Antibody Fv variants against an archaeal OB domain-containing protein

Target: MRQSKSTHRAKKTQAYRQKVSELVADSPVHRIELVLLRVYPRRMVYSDQYVGPVAAACGRDETGIVGVVLWNEQIEKVKVGDVLRIESGWCRSRNGELVVSTGKNGTMQILHR

Starting Fv (VH and VL, each numbered sequentially): VH: QVQLQQPGTDLVKPGASVKLSCKASGYNLINYLMHWVKQRPGQGLEWIGNIYLKNGNVNQNEKFKNKATLTVDKSSSTAYMHLSSLTSEDSAVYYCAISYDGNAYWGQGTTLTVSS VL: DIVMTQSQKFMSTSVGDRVSVTCKASQNVIAYLAWYQQKPGQSPKALIYSADDRASGVPDRFTGSGSGTDFTLTISDVQSEDLTEYFCEQYGSEVHTFGGGTKLEIK

Structure prediction before any mutation:
């Protein structure tokens, strides 16, 4: 039986599925899986980092509910009830509530429909 | 505006321990990590670890696992770093820092001098 | 641990020039990379996060680029206050690491 606290923490950055309860604002989200509960109407955003449609959504896992931001083509790919996997994403705080997204470098994948 | 307040200096003897503080103010930071960074005179920055202000969970550089203990007092929004068994190698400026909304806010640093 | 290497410890430049500071990661950090400026006697100041996103209040002469393992901070139209030290930091793993720093000096 192998036990290593430092090795376990290092594996968390690569292989682990993070849970909603573990999310920290302004931090990487290496891998999270959420059931999509609701998708709100999209709006156009015009900023230095991004110009295009954005939709707010919310998703859950066994530990809680979190906001999800969907960018561009991601909005059309999802349906309520989908299980989404976000990898190499980002967590931020908006009005005191946590939100996750792929950010500019992450990926989104539908695991179950 | 986020502000991090640290004592300016501390002078301690070899073999002793010290508890450095970092008080956060200006916004609700409960969902954020507080980072600790060491900088010896004329040298680069060395990440010690961080602590999640909500629940006290710690990620820490293995190099510091027997040197530094990170804690938080959530009610006062104050993070602490306890440094033990001090030697001259521990003489440095110690910063606390928090990443918030695409920026980083740093305390002014505590200059620790370990001298007989 | 992910080693961050800034291969040039010192770089000479002149006010008005364009200069590039490099940083190389020993492992893929995607875009979880920040750049800091530090003046003597002061705390570090964030310039760039996420490899190419300028921190609030940072002049647009500071530009970040790169992904994966190779990253660059470019300063166009160097000002006298820019002649100081720059560090990169990876935050893609639970253990963060900094580069050794690059000091910009007057030519």
């Amino acid at each position: 039986m192998r036990q290593s606290k430092s090795t376990h923490r290092a594996k968390k950055t690569q292989a682990y599925r993070q849970k909603v309860s573990e999310l920290v604002a302004d931090s990487p989200v290496h891998r999270i899986e959420l059931v999509l509960l609701r998708v709100y109407p999209r709006r156009m955003v015009y900023s230095d980092q991004y110009v295009g449609p954005v939709a707010a959504a919310c998703g859950r896992d066994e530990t809680g509910i979190v906001g999800v931001v969907l960018w561009n083509e991601q909005i059309e790919k999802v349906k309520v009830g989908d299980v989404l996997r976000i990898e190499s994403g980002w967590c931020r705080s908006r009005n005191g509530e946590l939100v996750v997204s792929t950010g500019k470098n992450g990926t989104m994948q539908i695991l179950h429909r | 505006q986020v502000q991090l307040q640290q004592p300016g200096t501390d002078l301690v003897k070899p073999g002793a321990s010290v508890k450095l503080s970092c008080k956060a103010s200006g916004y609700n930071l409960i969902n954020y990590l507080m980072h600790w960074v060491k900088q010896r005179p004329g040298q680069g920055l060395e990440w010690i670890g961080n602590i999640y202000l909500k629940n006290g969970n710690v990620n820490q550089n293995e190099k510091f696992k027997n040197k530094a203990t990170l804690t938080v007092d959530k009610s006062s929004s104050t993070a602490y770093m306890h440094l033990s068994s001090l030697t001259s190698e521990d003489s440095a400026v110690y910063y606390c820092a928090i990443s918030y909304d695409g920026n980083a806010y740093w305390g002014q640093g505590t200059t620790l001098t370990v001298s007989s | 641990d992910i080693v961050m290497t800034q291969s040039q410890k010192f770089m000479s430049t002149s006010v008005g020039d364009r200069v590039s500071v490099t940083c190389k990661a020993s492992q893929n950090v995607i875009a979880y990379l920040a750049w800091y400026q530090q003046k003597p006697g002061q705390s570090p100041k964030a310039l760039i996060y996420s490899a190419d996103d300028r921190a609030s209040g940072v002049p647009d002469r500071f530009t970040g680029s790169g992904s994966g393992t190779d990253f660059t901070l470019t300063i166009s139209d160097v000002q006298s206050e820019d002649l100081t030290e720059y560090f990169c930091e990876q935050y893609g793993s639970e253990v963060h690491t900094f580069g050794g720093g690059t000091k910009l000096e007057i030519k």

Nothing was measured in the lab, so every structure and effect here is a computed prediction.

The first variant made the change VL A31→Q in CDR-L1, where alanine rested against target N105. Following this change, the complex showed greatly impaired predicted binding, and the starting design remained the reference. The variant could not be placed reliably on the target, so crowding by the longer side chain was only a possible cause.

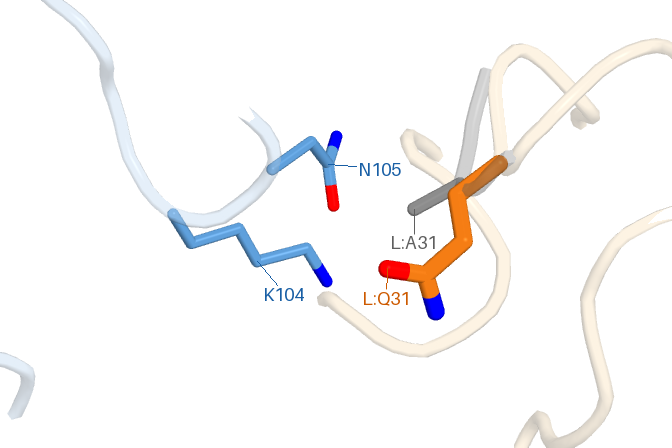
VL A31→Q near target K104 and N105, with the old side chain gray, the new one orange and target residues blue. Only one of the repeated predictions is pictured each time, with dashes for its possible hydrogen bonds; the text goes by what most predictions agree on, which may be fewer bonds.

VL I30→N replaced the neighboring isoleucine, which only grazed target S88 and N105. Predicted binding went down, and the change was dropped. The docking was again too uncertain to supply a reason.

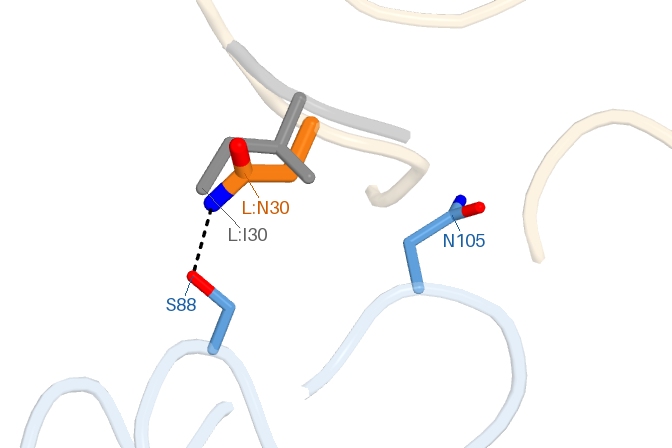
VL I30→N near target S88 and N105.

VL E94→W altered a CDR-L3 glutamate that lay against target R9 and K12. With it in place, the binder roughly matched the reference in predicted binding, and glutamate stayed. The tryptophan hydrogen-bonded to the target's K12 backbone and touched K12, Q18 and H30, apparently trading one set of contacts for another of similar value.

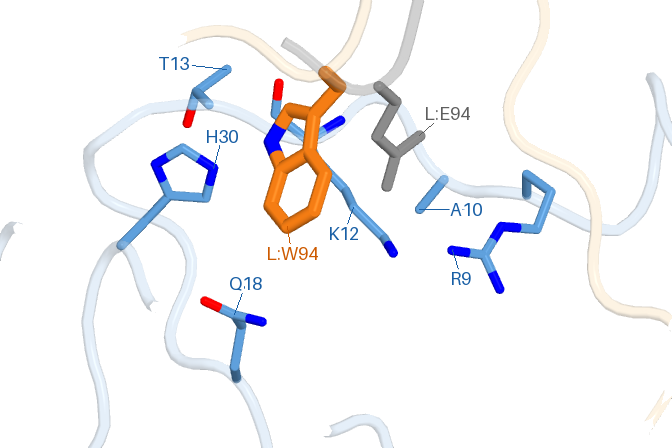
VL E94→W with target R9, A10, K12, T13, Q18 and H30.

VH L33→P changed a CDR-H1 leucine that leaned on target V24. In this variant, the predicted bond with the target was far weaker than in the reference, and no dependable binding arrangement emerged. Proline restricts the backbone and lacks an amide hydrogen, so it may have distorted the loop. Leucine was retained.

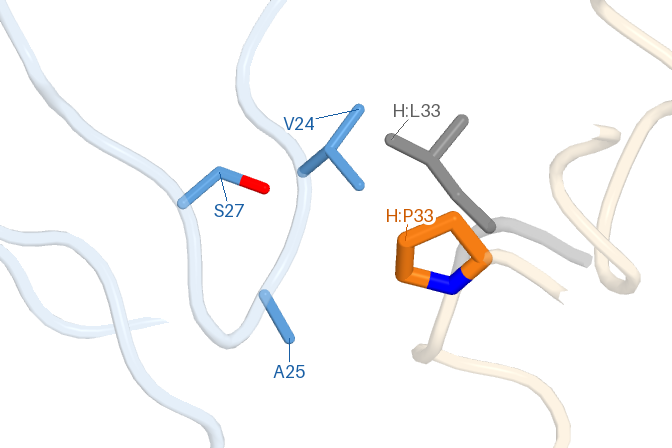
VL-free close-up of VH L33→P with target V24, A25 and S27.

VL G92→Y added a side chain to a CDR-L3 position whose backbone hydrogen-bonded to target H30. The complex showed greatly improved predicted binding, and this variant became the reference. Tyrosine kept the hydrogen bond and also lay against H30, probably covering surface that glycine had left bare. Elsewhere, a backbone bond to target D26 passed from VH Y100 to VH G102, while VL S50 lost its bond to target K104 and VL E94 left target R9.

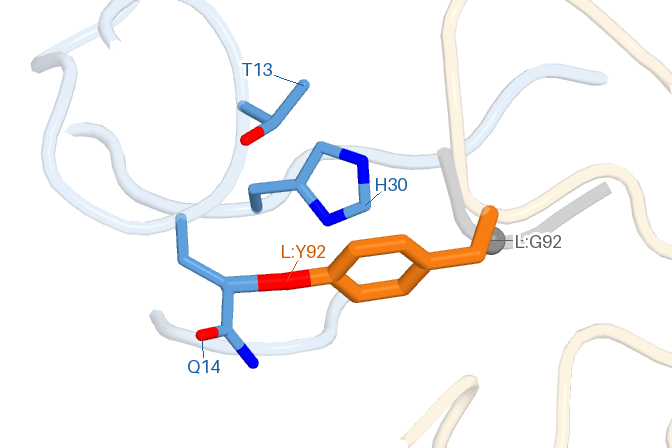
VL G92→Y with target T13, Q14 and H30.

VL I30→N was then tried on this reference, in which the isoleucine just brushed target S88. Predicted binding fell sharply, and isoleucine stayed. Asparagine formed a hydrogen bond to S88, and the bond to target D26 moved back from VH G102 to VH Y100. These contacts did not explain the drop, but both asparagine results suggested that the hydrophobic side chain helped support CDR-L1.

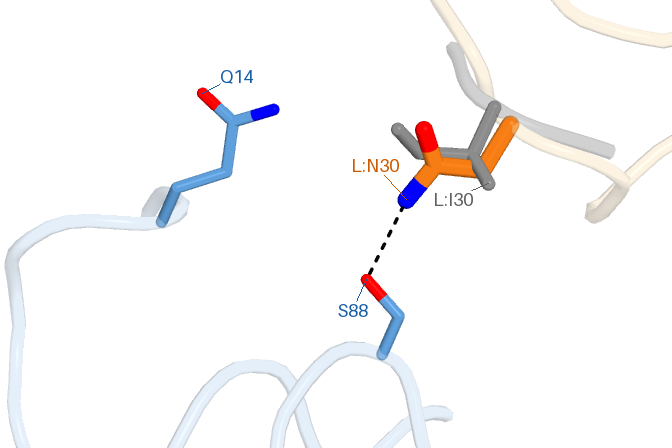
VL I30→N with target Q14 and S88.

VH D101→Y replaced a CDR-H3 aspartate whose backbone hydrogen-bonded to target D26. The binder was predicted to perform about as well as the reference, which was kept. Tyrosine preserved that bond and met target S93, while the Fv shifted and VL Y49 gained a hydrogen bond to target Q49. A bond made through the backbone probably left some freedom in the side chain.

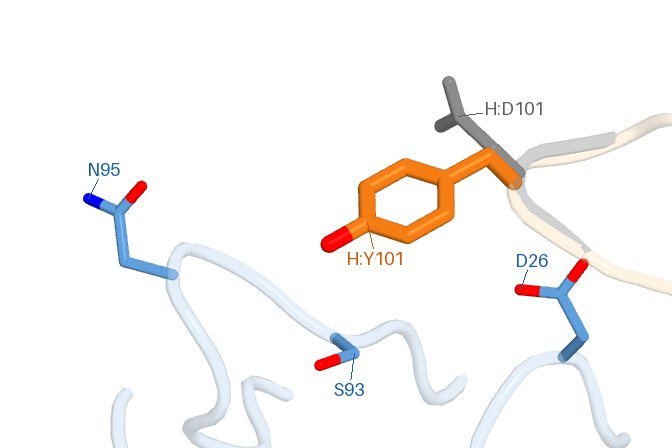
VH D101→Y with target D26, S93 and N95.

VL Y91→M changed a CDR-L3 tyrosine seated against target P28 and W90. The modelled bond with the target was weaker than in the reference, so tyrosine stayed. Methionine lost W90 and scarcely reached P28, although VH Y100 regained its bond to target D26. A flexible chain was probably a poor substitute for a flat ring against proline and tryptophan.

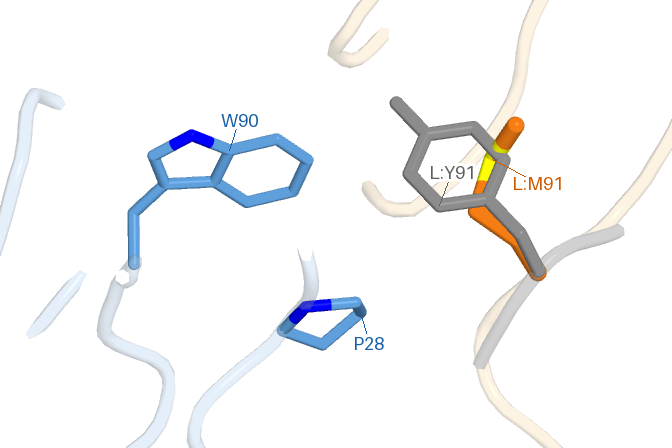
VL Y91→M with target P28 and W90.

VL A31→Q was revisited on the current reference, where alanine made only slight contact with target N105. The complex showed impaired predicted binding, and the change was discarded. Glutamine and VL I30 both settled against N105, and VL S50 recovered its bond to target K104. The added contacts left the decline unexplained, though glutamine had now fared worse than alanine in both backgrounds.

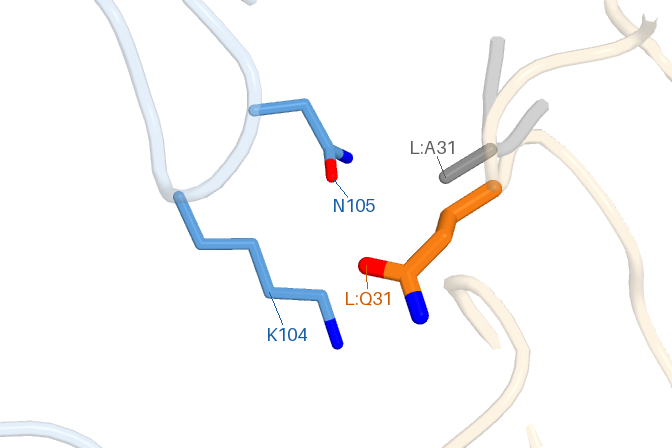
VL A31→Q with target K104 and N105.

VH L33→N put a small polar residue in place of the leucine touching target V24. Predicted binding went up, and the variant became the reference. Asparagine still touched V24, and VH D101 gained a salt bridge to target R94. The benefit may have been indirect, with asparagine letting nearby CDR-H3 settle differently while sparing the backbone the constraints of proline.

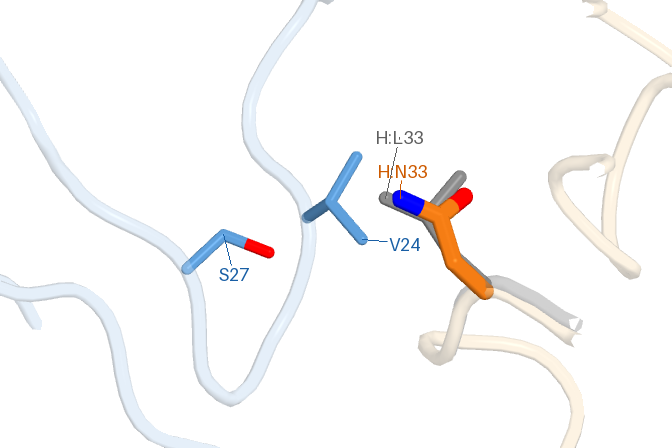
VH L33→N with target V24 and S27.

VL Y92→W enlarged the ring that lay against target H30, at the position whose backbone also bonded to that histidine. With tryptophan in place, the binder was predicted to outperform the reference, and it took over that role. Both interactions with H30 survived, and the indole also reached target P28 and S88. Its broader face probably covered this patch more completely.

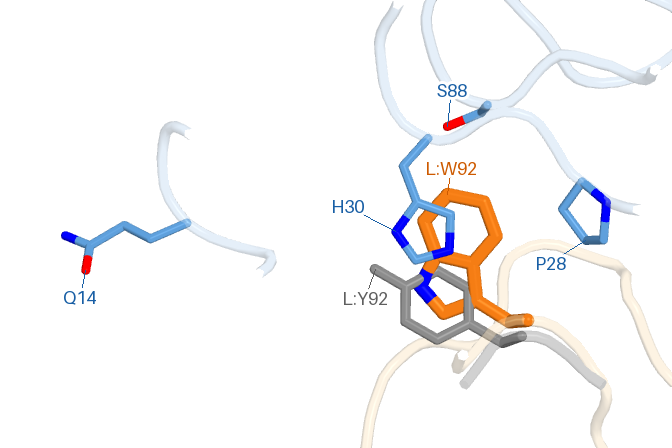
VL Y92→W with target Q14, P28, H30 and S88.

VL W92→T exchanged that tryptophan, spanning target P28, H30 and S88, for a short branched residue. The predicted bond with the target was much weaker, and tryptophan was retained. Only the backbone hydrogen bond to H30 remained at this position, the Fv moved, and VL Y32 no longer rested against target S88. Threonine was presumably too small to cover the patch.

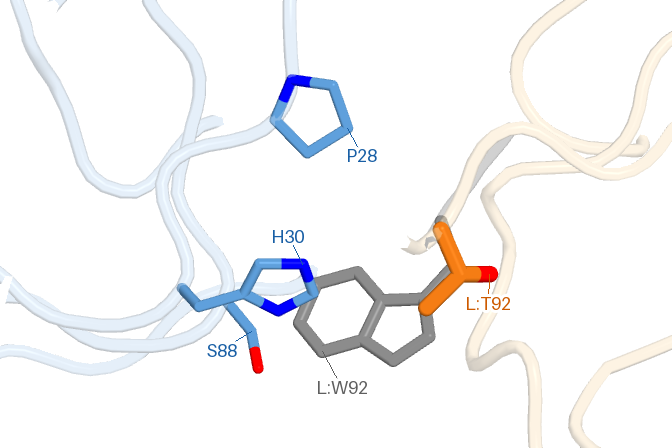
VL W92→T with target P28, H30 and S88.

VL W92→Q offered the same three target residues a longer, flexible polar side chain. The complex showed severely impaired predicted binding, leaving the reference as it was. Glutamine kept the backbone bond and touched H30, but lost P28 and S88 as the Fv shifted. Tyrosine had made similar contacts with H30 to good effect, which suggested that an aromatic face mattered more than contact alone.

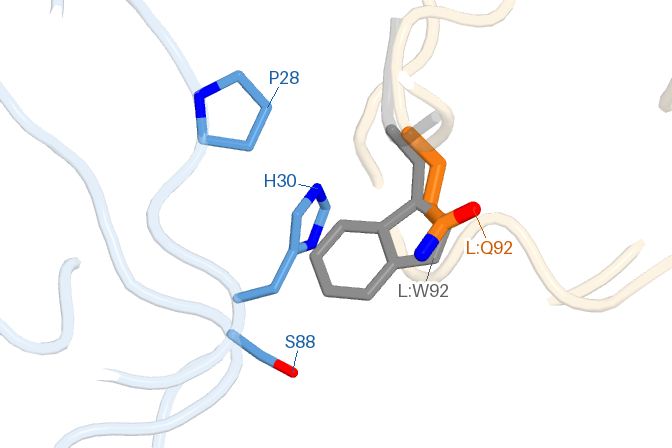
VL W92→Q with target P28, H30 and S88.

VL Y91→W placed a larger ring where tyrosine met target P28 and W90. Predicted binding dropped steeply, and the change was rejected. Tryptophan touched both residues, but the Fv was displaced and VL Y32 stopped resting against target S88. Taken with the methionine result, this pointed to a site that needed a ring of about tyrosine's size.

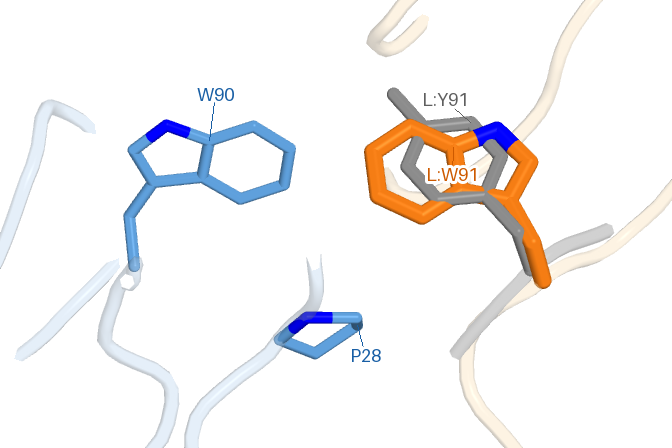
VL Y91→W with target P28 and W90.

VH N103→K introduced a positive charge in CDR-H3, where asparagine lightly touched target D26. The binder matched the reference in predicted binding and was not carried forward. VH S99 drew closer to D26, but lysine itself only grazed it and formed no salt bridge, which probably explained why the charge brought nothing.

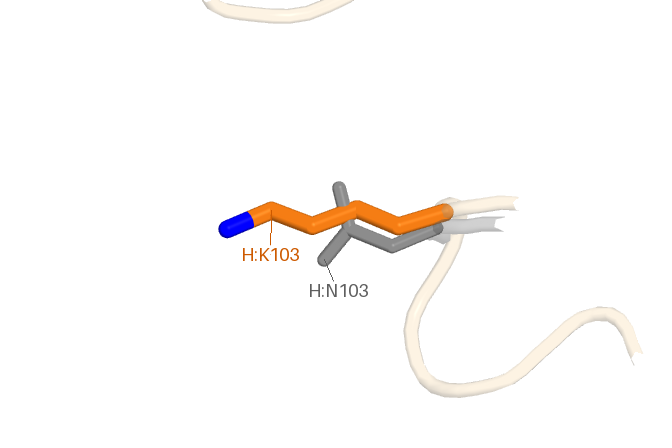
VH N103→K, with no target residue close enough to be drawn.

VH N31→G removed a CDR-H1 side chain that hydrogen-bonded to the backbone of target G96 and lay against target L98; this position also made a backbone-to-backbone bond with target A25. The modelled bond with the target was weaker, so asparagine stayed. Glycine kept only the A25 bond, and the Fv shifted, bringing VH V58 against target H8. That new contact apparently did not replace the anchoring by asparagine.

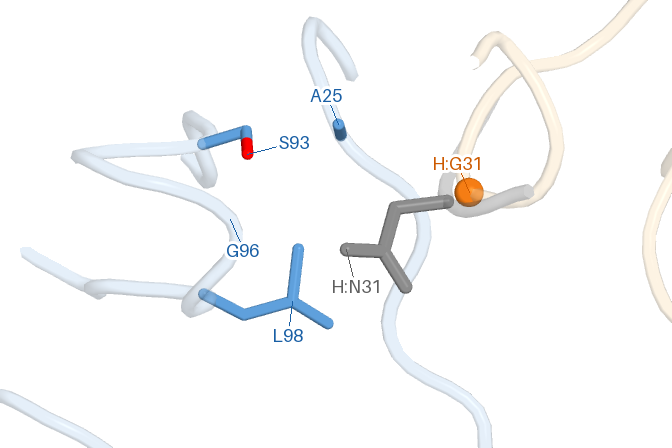
VH N31→G with target A25, S93, G96 and L98.

VH Y52→D replaced a CDR-H2 tyrosine that covered target L23 and V24 and hydrogen-bonded to the L23 backbone. The complex showed essentially unchanged predicted binding, and the reference stood. Aspartate only skimmed V24, and the Fv moved. Either the tyrosine's contacts contributed little or the movement made up for their loss.

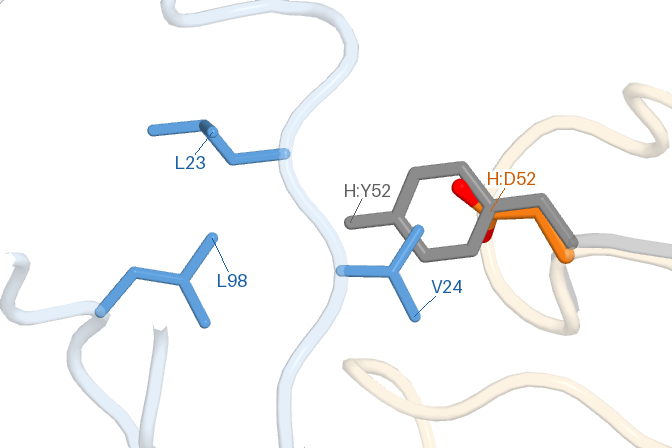
VH Y52→D with target L23, V24 and L98.

VH G56→N changed a CDR-H2 glycine with no consistent target contact. Predicted binding stayed put, and glycine was kept. Asparagine made no lasting contact either, so the position probably lay outside the working interface.

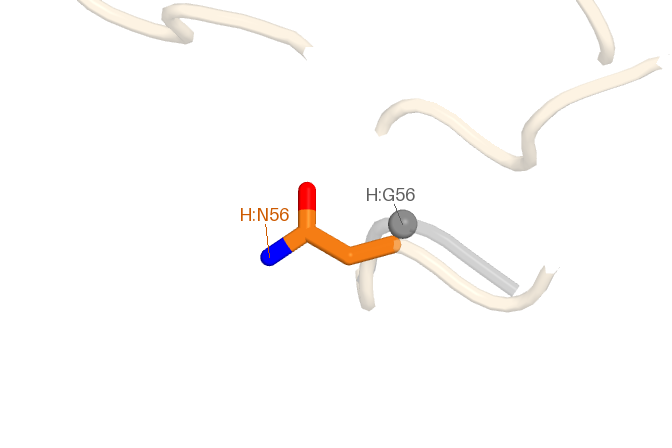
VH G56→N, with no target residue close enough to be drawn.

The best design overall carried VH L33→N / VL G92→W, the latter reached by way of tyrosine. It was predicted to bind far better than the starting Fv, with a confidently modelled interface.

Final Fv: VH: QVQLQQPGTDLVKPGASVKLSCKASGYNLINYNMHWVKQRPGQGLEWIGNIYLKNGNVNQNEKFKNKATLTVDKSSSTAYMHLSSLTSEDSAVYYCAISYDGNAYWGQGTTLTVSS VL: DIVMTQSQKFMSTSVGDRVSVTCKASQNVIAYLAWYQQKPGQSPKALIYSADDRASGVPDRFTGSGSGTDFTLTISDVQSEDLTEYFCEQYWSEVHTFGGGTKLEIK

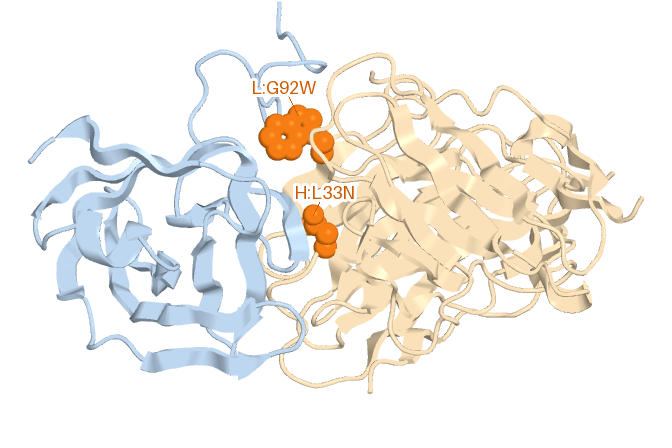
The whole final complex, with the target pale blue, the binder pale orange and the side chains that differ from the start as orange spheres.

The predictions favored aromatic coverage of the target patch formed by P28, H30, S88 and W90. That meant tryptophan at VL 92, with tyrosine second best, and tyrosine at VL 91. The unvaried VL Y32 shared this patch, while VL D52 and VL D53, also untested, supplied acidic partners for target K104. Along target V24 to D26, the predictions favored asparagine at VH 31 and VH 33, with VH S99 and the CDR-H3 backbone hydrogen-bonding to D26.

They disfavored small or flexible polar residues at VL 92, methionine or tryptophan at VL 91, proline at VH 33 and glycine at VH 31. In CDR-L1, isoleucine at VL 30 and alanine at VL 31 were preferred to the amides tried, even when those added contacts. VL 94 and VH 52, 56, 101 and 103 each tolerated the one substitution tested, without a predicted gain.